# Engineering a nanobody against an XRE family transcriptional regulator

The target is an XRE family transcriptional regulator from Alphaproteobacteria.

Target sequence: MEIREIFAHNLRAARQARGLSQEELAHRADIDRTYISSLERRVYGASIDVVDRLASVLEMEASDLLKRPTVGNRLPSAEPPKPDK

Starting nanobody, numbered sequentially along its chain: QVQLVESGGGLVQAGGSLRLSCAASGFTSDPVNMNWFRRAPGKEREFVAAITRSGSRTFYTDSVQGRFTISRDHAKNTVSLQMNSLRPEDTAVYYCAAISSGGGEFYTYWGQGTRVTVSA

Predicted structure:
Amino acid sequence: MEIREIFAHNLRAARQARGLSQEELAHRADIDRTYISSLERRVYGASIDVVDRLASVLEMEASDLLKRPTVGNRLPSAEPPKPDK
Amino acid sequence: QVQLVESGGGLVQAGGSLRLSCAASGFTSDPVNMNWFRRAPGKEREFVAAITRSGSRTFYTDSVQGRFTISRDHAKNTVSLQMNSLRPEDTAVYYCAAISSGGGEFYTYWGQGTRVTVSA
Repeated sequence: MEIREIFAHNLRAARQARGLSQEELAHRADIDRTYISSLERRVYGASIDVVDRLASVLEMEASDLLKRPTVGNRLPSAEPPKPDK
Repeated sequence: QVQLVESGGGLVQAGGSLRLSCAASGFTSDPVNMNWFRRAPGKEREFVAAITRSGSRTFYTDSVQGRFTISRDHAKNTVSLQMNSLRPEDTAVYYCAAISSGGGEFYTYWGQGTRVTVSA
């Protein structure tokens, strides 16, 4: 898996895990929504600064957006425990 | 089996301090971040603080900035929230949360919460 594919995959997955739309992520990162869409579709590569800015918005390290996904070792289906009420 | 267990909640007077702790177990690798959220009675859960895997970055909601400090101890696999200058508005159930990766996806895990009551 090439680095552009790794980044696109991790960006989409992390964004979705936070429940953010591409538009919401773009707004928080001060990046155009169509550019976010293009990154997730692997049309463009991101600069190091863009990767870092997106990681900051997602509250994670830039290295975790570039880390090769673990294949074949799935965690159990993650249901967030409901907060009381 | 992933578990997050919060502790350190209680009753405290306004202006006082509390330290919350969250013990994490069952993760196959360190979470990409760890977080605190809170839910006040009758309100939706809101973000409080987050810390990245290495601890190099921290994030805070505006209302707690400068009063709360998130930290983590990798050796004990715990995250803590030092809460100073507490106000009655900080009264809530505080939840630990962690985001971890697995099978090419990210998952959010939640603790059961610890109650904090700040009296006027």

All structures and changes in binding described here are computed predictions, not experimental observations.

## CDR3 and the target surface around N10 and L75

Trial 1 makes G102M+Y107F in the binder's CDR3. G102 only grazes the target loop from T70 to L75, while Y107 rests against target L75. Set against the starting design, the variant is predicted to be an equivalent binder. M102 now lies against target L75 and F107 hardly reaches it, so one contact may simply replace the other. The starting design remains the current lead.

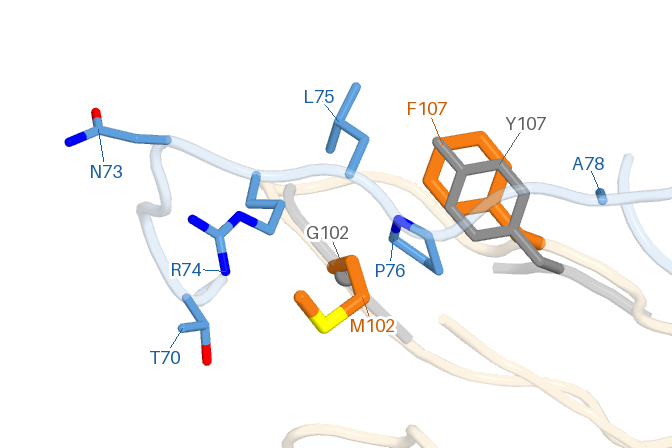
G102M+Y107F near target T70, N73, R74 and L75, with old side chains in gray, new ones in orange and target residues in blue. The close-ups each come from a single predicted structure, whose polar contacts are dashed; the description keeps to bonds found in a majority of the models.

Trial 2 makes S101R+T108F, at CDR3 positions that only brush target L75 and A17, respectively. The variant should, by prediction, bind more tightly than the current lead, and it takes over that role. R101 hydrogen bonds to target N10 and to the backbone of target D64, while F108 still only brushes A17. Arginine's long reach and polar tip probably explain the gain, although the edits are not tested separately.

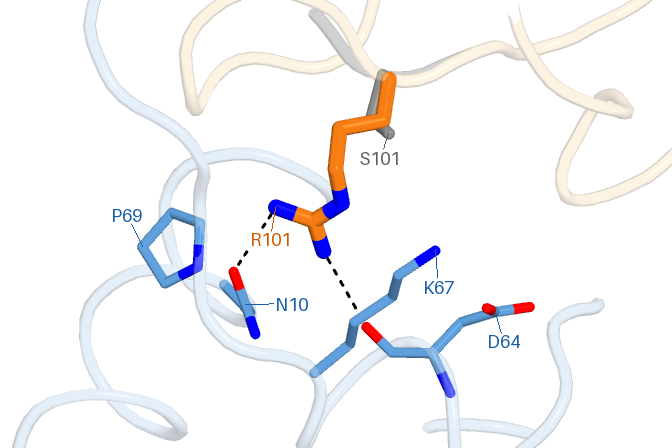
S101R with target N10, D64, K67 and P69.

Trial 3, R101L+G104A, replaces that hydrogen-bonding arginine and a CDR3 glycine whose backbone bonds to target H9. There is reason to expect that the pair weakens binding, and it is dropped. A104 keeps the backbone bond, but L101 only skims target N10 and P69, and binder G103 loses its backbone bond to target N73. Leucine's inability to form side-chain hydrogen bonds is a likely cause.

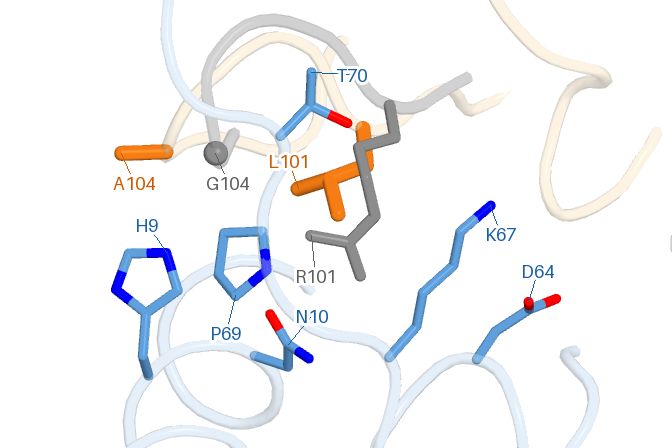
R101L+G104A with target H9, N10, D64 and P69.

## CDR2, CDR3 and the target's helices

Trial 4 makes R57G+F106W. In CDR2, R57 forms a salt bridge with target D52 and a hydrogen bond with target S56. In CDR3, F106 nestles against target N10, A13, A14 and M60. According to the prediction, the variant binds worse than the current lead, which stays. Its placement on the target is uncertain, but glycine cannot keep the salt bridge, and tryptophan may be too bulky for the phenylalanine's site.

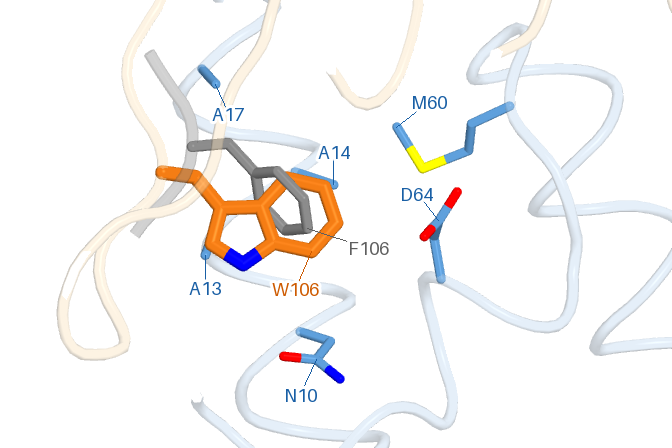
F106W with target N10, A13, A14 and M60.

Trial 5, G102K+F106Y, changes the same phenylalanine along with a CDR3 glycine that lightly touches target N73 and L75. Set against the current lead, the variant is predicted to be a far weaker binder and is discarded. No reliable structure of the complex emerges. Tyrosine's hydroxyl may be costly to bury against alanine and methionine, though the new lysine could also contribute.

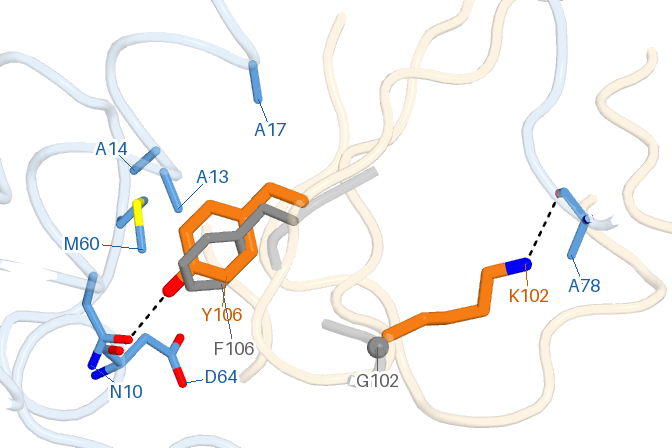
G102K+F106Y with target N10, A13, A14, M60 and A78.

Trial 6 makes R53K+F106W. Besides the helix-facing F106, it alters a CDR2 arginine that forms a salt bridge with target D64 and sits near the like charge of target K67. The variant is expected to bind far less tightly than the current lead, so neither edit is kept. Its contacts cannot be assigned with confidence. The recurring losses when F106 changes suggest a close fit there, and lysine may also be an imperfect substitute for R53.

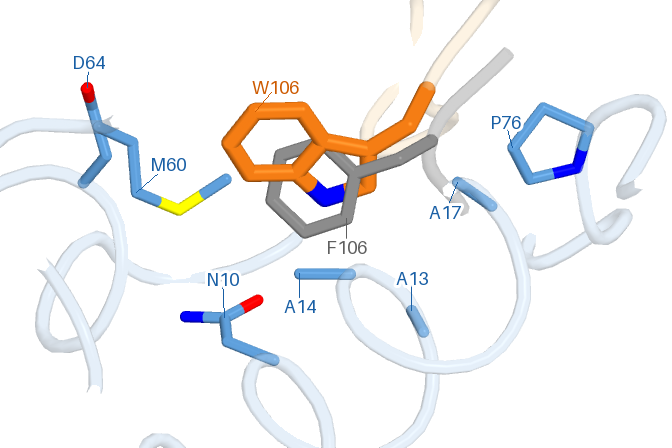
F106W with target N10, A13, A14, M60 and D64.

Trial 7 makes S54I+R101K. In CDR2, S54 hydrogen bonds to target E61 through side chain and backbone, while binder R101 links target N10 and D64. There is reason to expect weaker binding, and the current lead stands. I54 keeps the backbone bond but trades the hydroxyl's bond for packing. K101 reaches target N10 but no longer bonds to D64. Binder S56 gains a backbone bond to target E61, and binder G103 loses its bond to target N73. The lost polar contacts plausibly outweigh the gains.

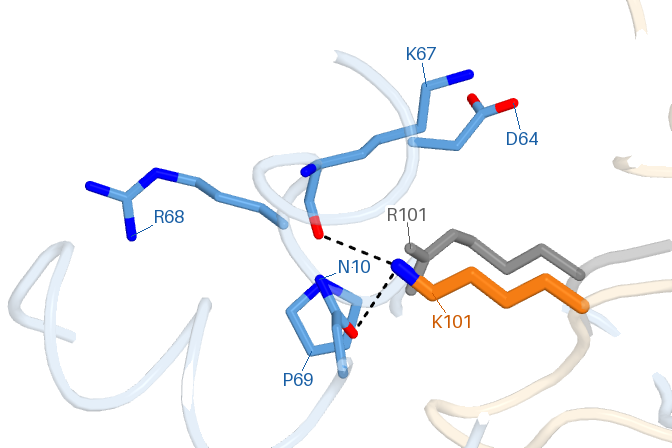
R101K with target N10, D64, K67 and P69.

## Target E59 and the C-terminal loop

Trial 8 makes F59R+Y109K. F59, in CDR2, lies against target S56 and E59, and Y109, in CDR3, against target L75 and A78. According to the prediction, the variant binds worse than the current lead, and it is set aside. R59 forms a salt bridge with target E59, and binder R57 gains a bond to the backbone of target M60. However, R59 also approaches the positive target residues R18 and R28, and K109 holds no lasting contact. Repulsion and lost packing may cost more than the salt bridge returns.

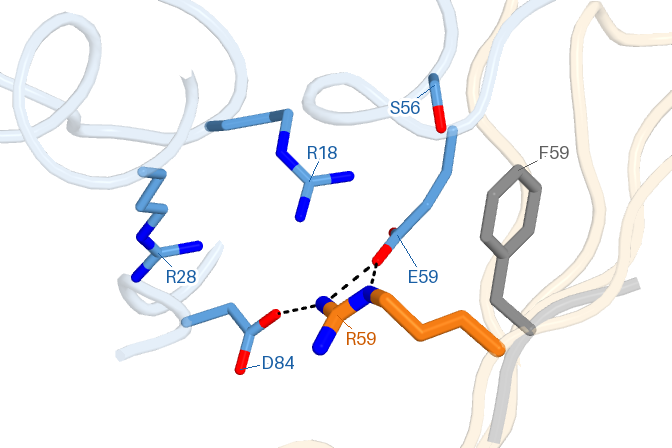
F59R with target R18, R28, S56 and E59.

Trial 9, F59L+Y109I, replaces the same rings, which cover target E59 and L75, with aliphatic side chains. Set against the current lead, the variant is computed to be a far weaker binder and is not retained. There is no dependable pose to inspect, but hydrophobicity alone seems insufficient: at least one of these sites may need a broad aromatic face.

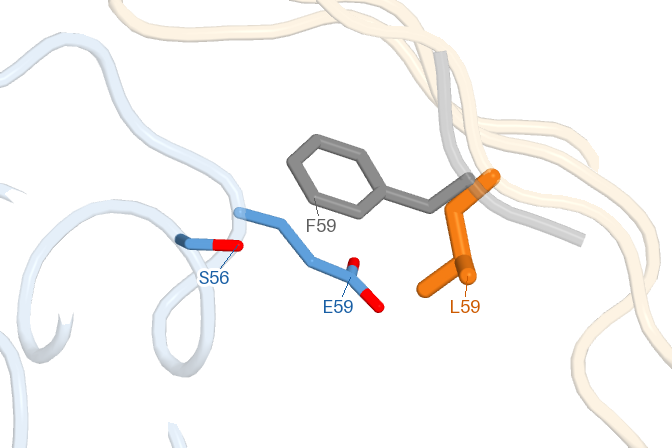
F59L with target S56 and E59.

## Around target E61, H9 and N10

Trial 10 makes S56Y+G104E. The binder's S56, in CDR2, scarcely meets target E61, and its G104 bonds through the backbone to target H9. The variant should, by prediction, bind more tightly, and it becomes the current lead. Y56 rests on target E61, and E104 adds packing against H9 while keeping the backbone bond. Binder R53 gains a salt bridge and a backbone bond to target E61, plus a hydrogen bond to target S63. Binder R101 and G103 lose their bonds to target D64 and N73, respectively. A fuller network around E61 may more than compensate.

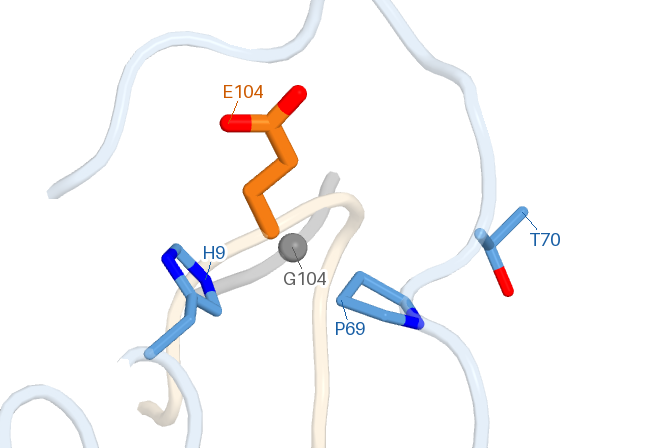
G104E with target H9, P69 and T70.

Trial 11 makes R101L+F108Q in CDR3. R101 now bonds to target N10 and leans on target P69, while F108 grazes target A17. There is reason to expect that these edits weaken binding, and they are dropped. L101 has no stable contact, Q108 still grazes A17, and binder R53 loses its backbone bond to target E61. As in trial 3, losing the arginine is the likelier cause.

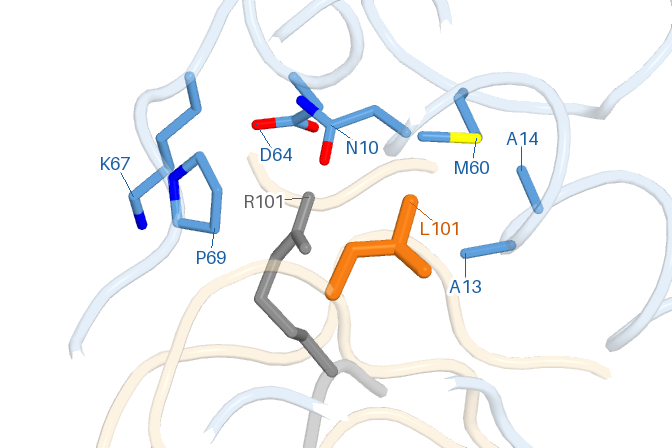
R101L with target N10, D64, K67 and P69.

Trial 12, Y56S+R101V, removes the binder's ring from target E61 and its arginine from target N10 and P69. According to the prediction, the variant binds far worse than the current lead, which is retained. The complex cannot be modelled confidently, but shortening these side chains probably gives up contacts in CDR2 and CDR3 at once.

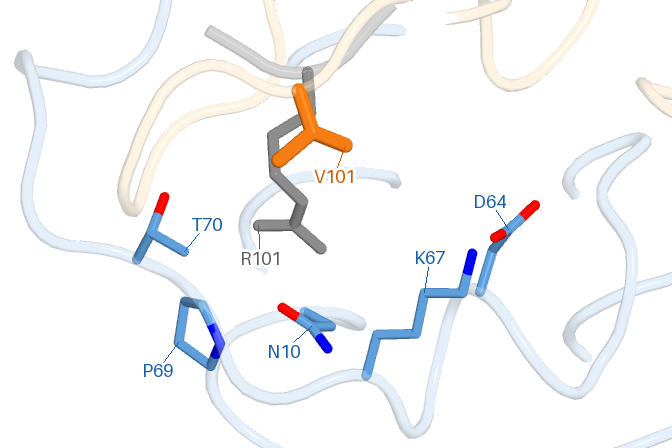
R101V with target N10, D64, P69 and T70.

## The target's E59–E61 loop and the helix face at A14

Trial 13 makes N33P+F106L. N33, in CDR1, hydrogen bonds to the backbone of target E59, and binder F106 covers target N10, A13, A14 and M60. The variant is expected to bind far less tightly than the current lead and is discarded. Without a trustworthy pose, chemistry is the only guide: proline cannot donate asparagine's hydrogen bond, and leucine may underfill the phenylalanine's site.

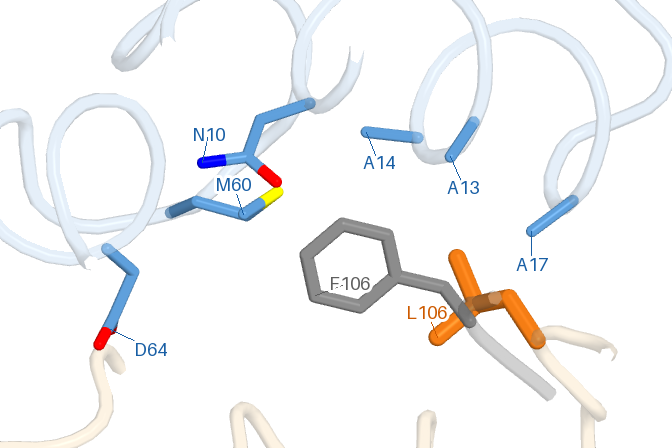
F106L, with the variant laid onto the earlier design's pose, near target N10, A13, A14 and M60.

Trial 14 makes T52N+E105Y. T52, in CDR2, touches target M60 and E61 and hydrogen bonds to the latter, while E105, in CDR3, hardly reaches target A13. There is reason to expect neither stronger nor weaker binding, so the current lead stays. N52 retains only the packing on E61, Y105 remains peripheral, and binder R101 regains its bond to the backbone of target D64. These small changes may cancel.

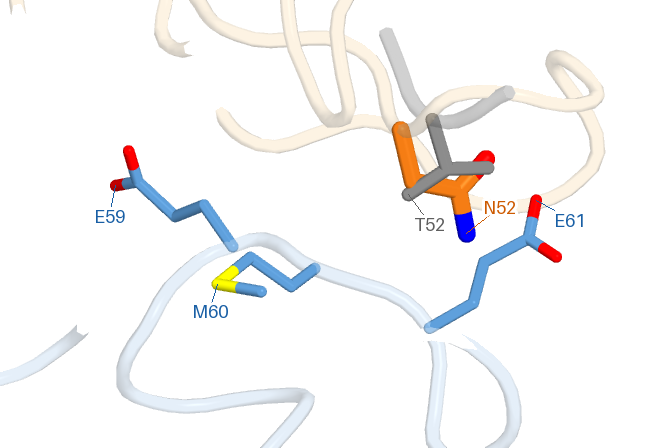
T52N with target E59, M60 and E61.

Trial 15, N33H+F59H, changes the binder asparagine that bonds to the backbone of target E59 and the binder ring that covers target S56 and E59. According to the prediction, the variant binds far worse than the current lead, and it is set aside. Its binding geometry is unresolved. Histidine may reproduce neither asparagine's hydrogen-bond geometry nor phenylalanine's nonpolar face.

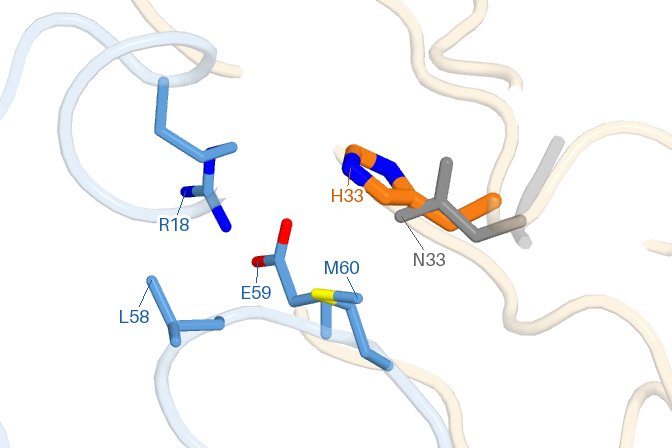
N33H with target R18, L58, E59 and M60.

Trial 16 makes R101V+F108R, replacing the CDR3 arginine at target N10 and P69 and the ring that skims target A17. Set against the current lead, the variant is predicted to be a far weaker binder and is not kept. No convincing pose is found. Valine lacks arginine's reach and polarity, and R108 might be repelled by target R18.

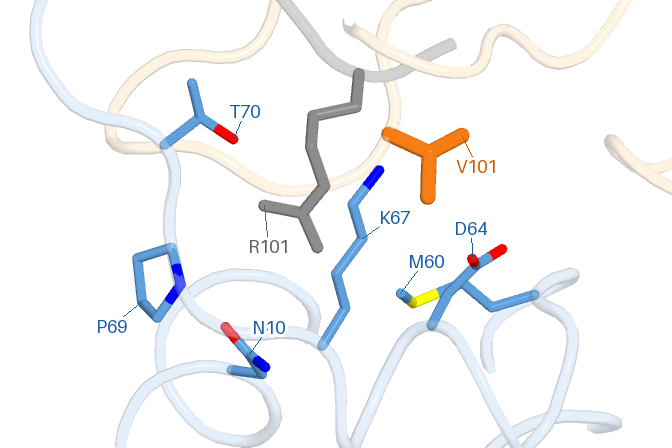
R101V with target N10, M60, D64 and P69.

Trial 17 makes I99F+E104G in CDR3. I99 touches target R18, while E104 rests on target H9 and bonds to it through the backbone. The variant should, by prediction, bind far more tightly, and it becomes the current lead. F99 spreads across target A14, A17, R18 and M60, and G104 keeps the backbone bond. The pose shifts, bringing binder V2, F27 and T28 onto target N73 and taking binder A50 off target E59. The larger ring probably fills space that isoleucine leaves open, although glycine's flexibility may also help.

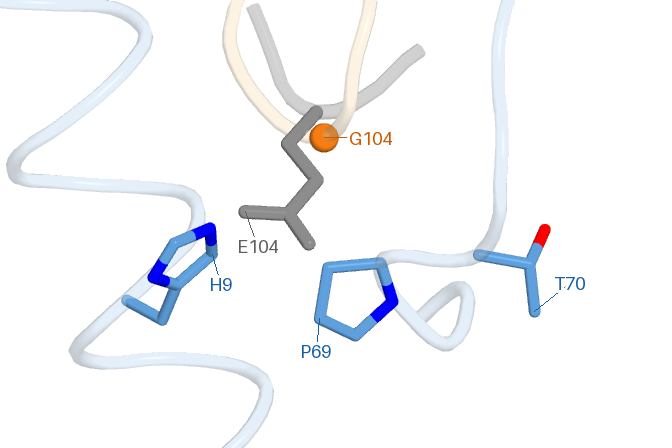
E104G with target H9, P69 and T70.

## What the target wants from a binder

The best design overall comes from trial 17 and carries S56Y+I99F+S101R+T108F. It is predicted to bind far better than the start, with a confidently modelled interface.

Final sequence: QVQLVESGGGLVQAGGSLRLSCAASGFTSDPVNMNWFRRAPGKEREFVAAITRSGYRTFYTDSVQGRFTISRDHAKNTVSLQMNSLRPEDTAVYYCAAFSRGGGEFYFYWGQGTRVTVSA

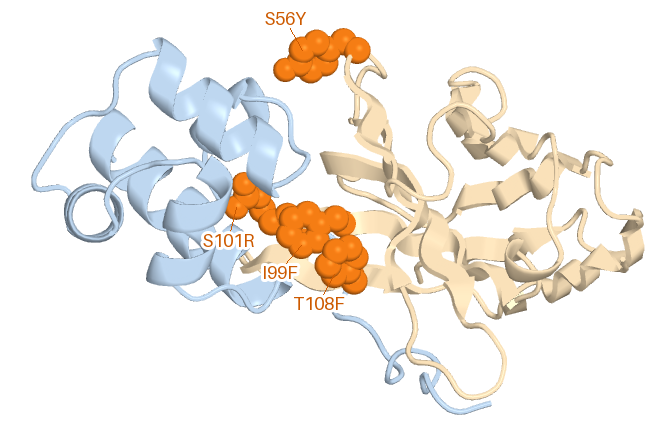
The whole final complex, with the target in pale blue, the binder in pale orange and side chains that differ from the start as orange spheres.

The predictions favor phenylalanine at binder positions 99 and 106, covering the largely nonpolar patch formed by target A13, A14, A17 and M60. Beside it they favor arginine at binder position 101, long enough to bond to target N10 while lying against P69.

Around the target's E59–E61 loop, they favor hydrogen bonds from binder N33 and S54, flanked by aromatic Y56 and F59. Binder R53 pairs with target E61 and D64, and binder R57 with target D52. The binder's Y107, Y109 and W110 supply rings for the target's C-terminal loop. Binder positions 52, 104 and 105 appear more tolerant.

The predictions disfavor resizing F106 or adding a hydroxyl to it, shortening R101, replacing N33, and exchanging the F59 and Y109 rings for charged or aliphatic side chains. Because every trial pairs its edits, these preferences remain inferences, best supported where several variants agree.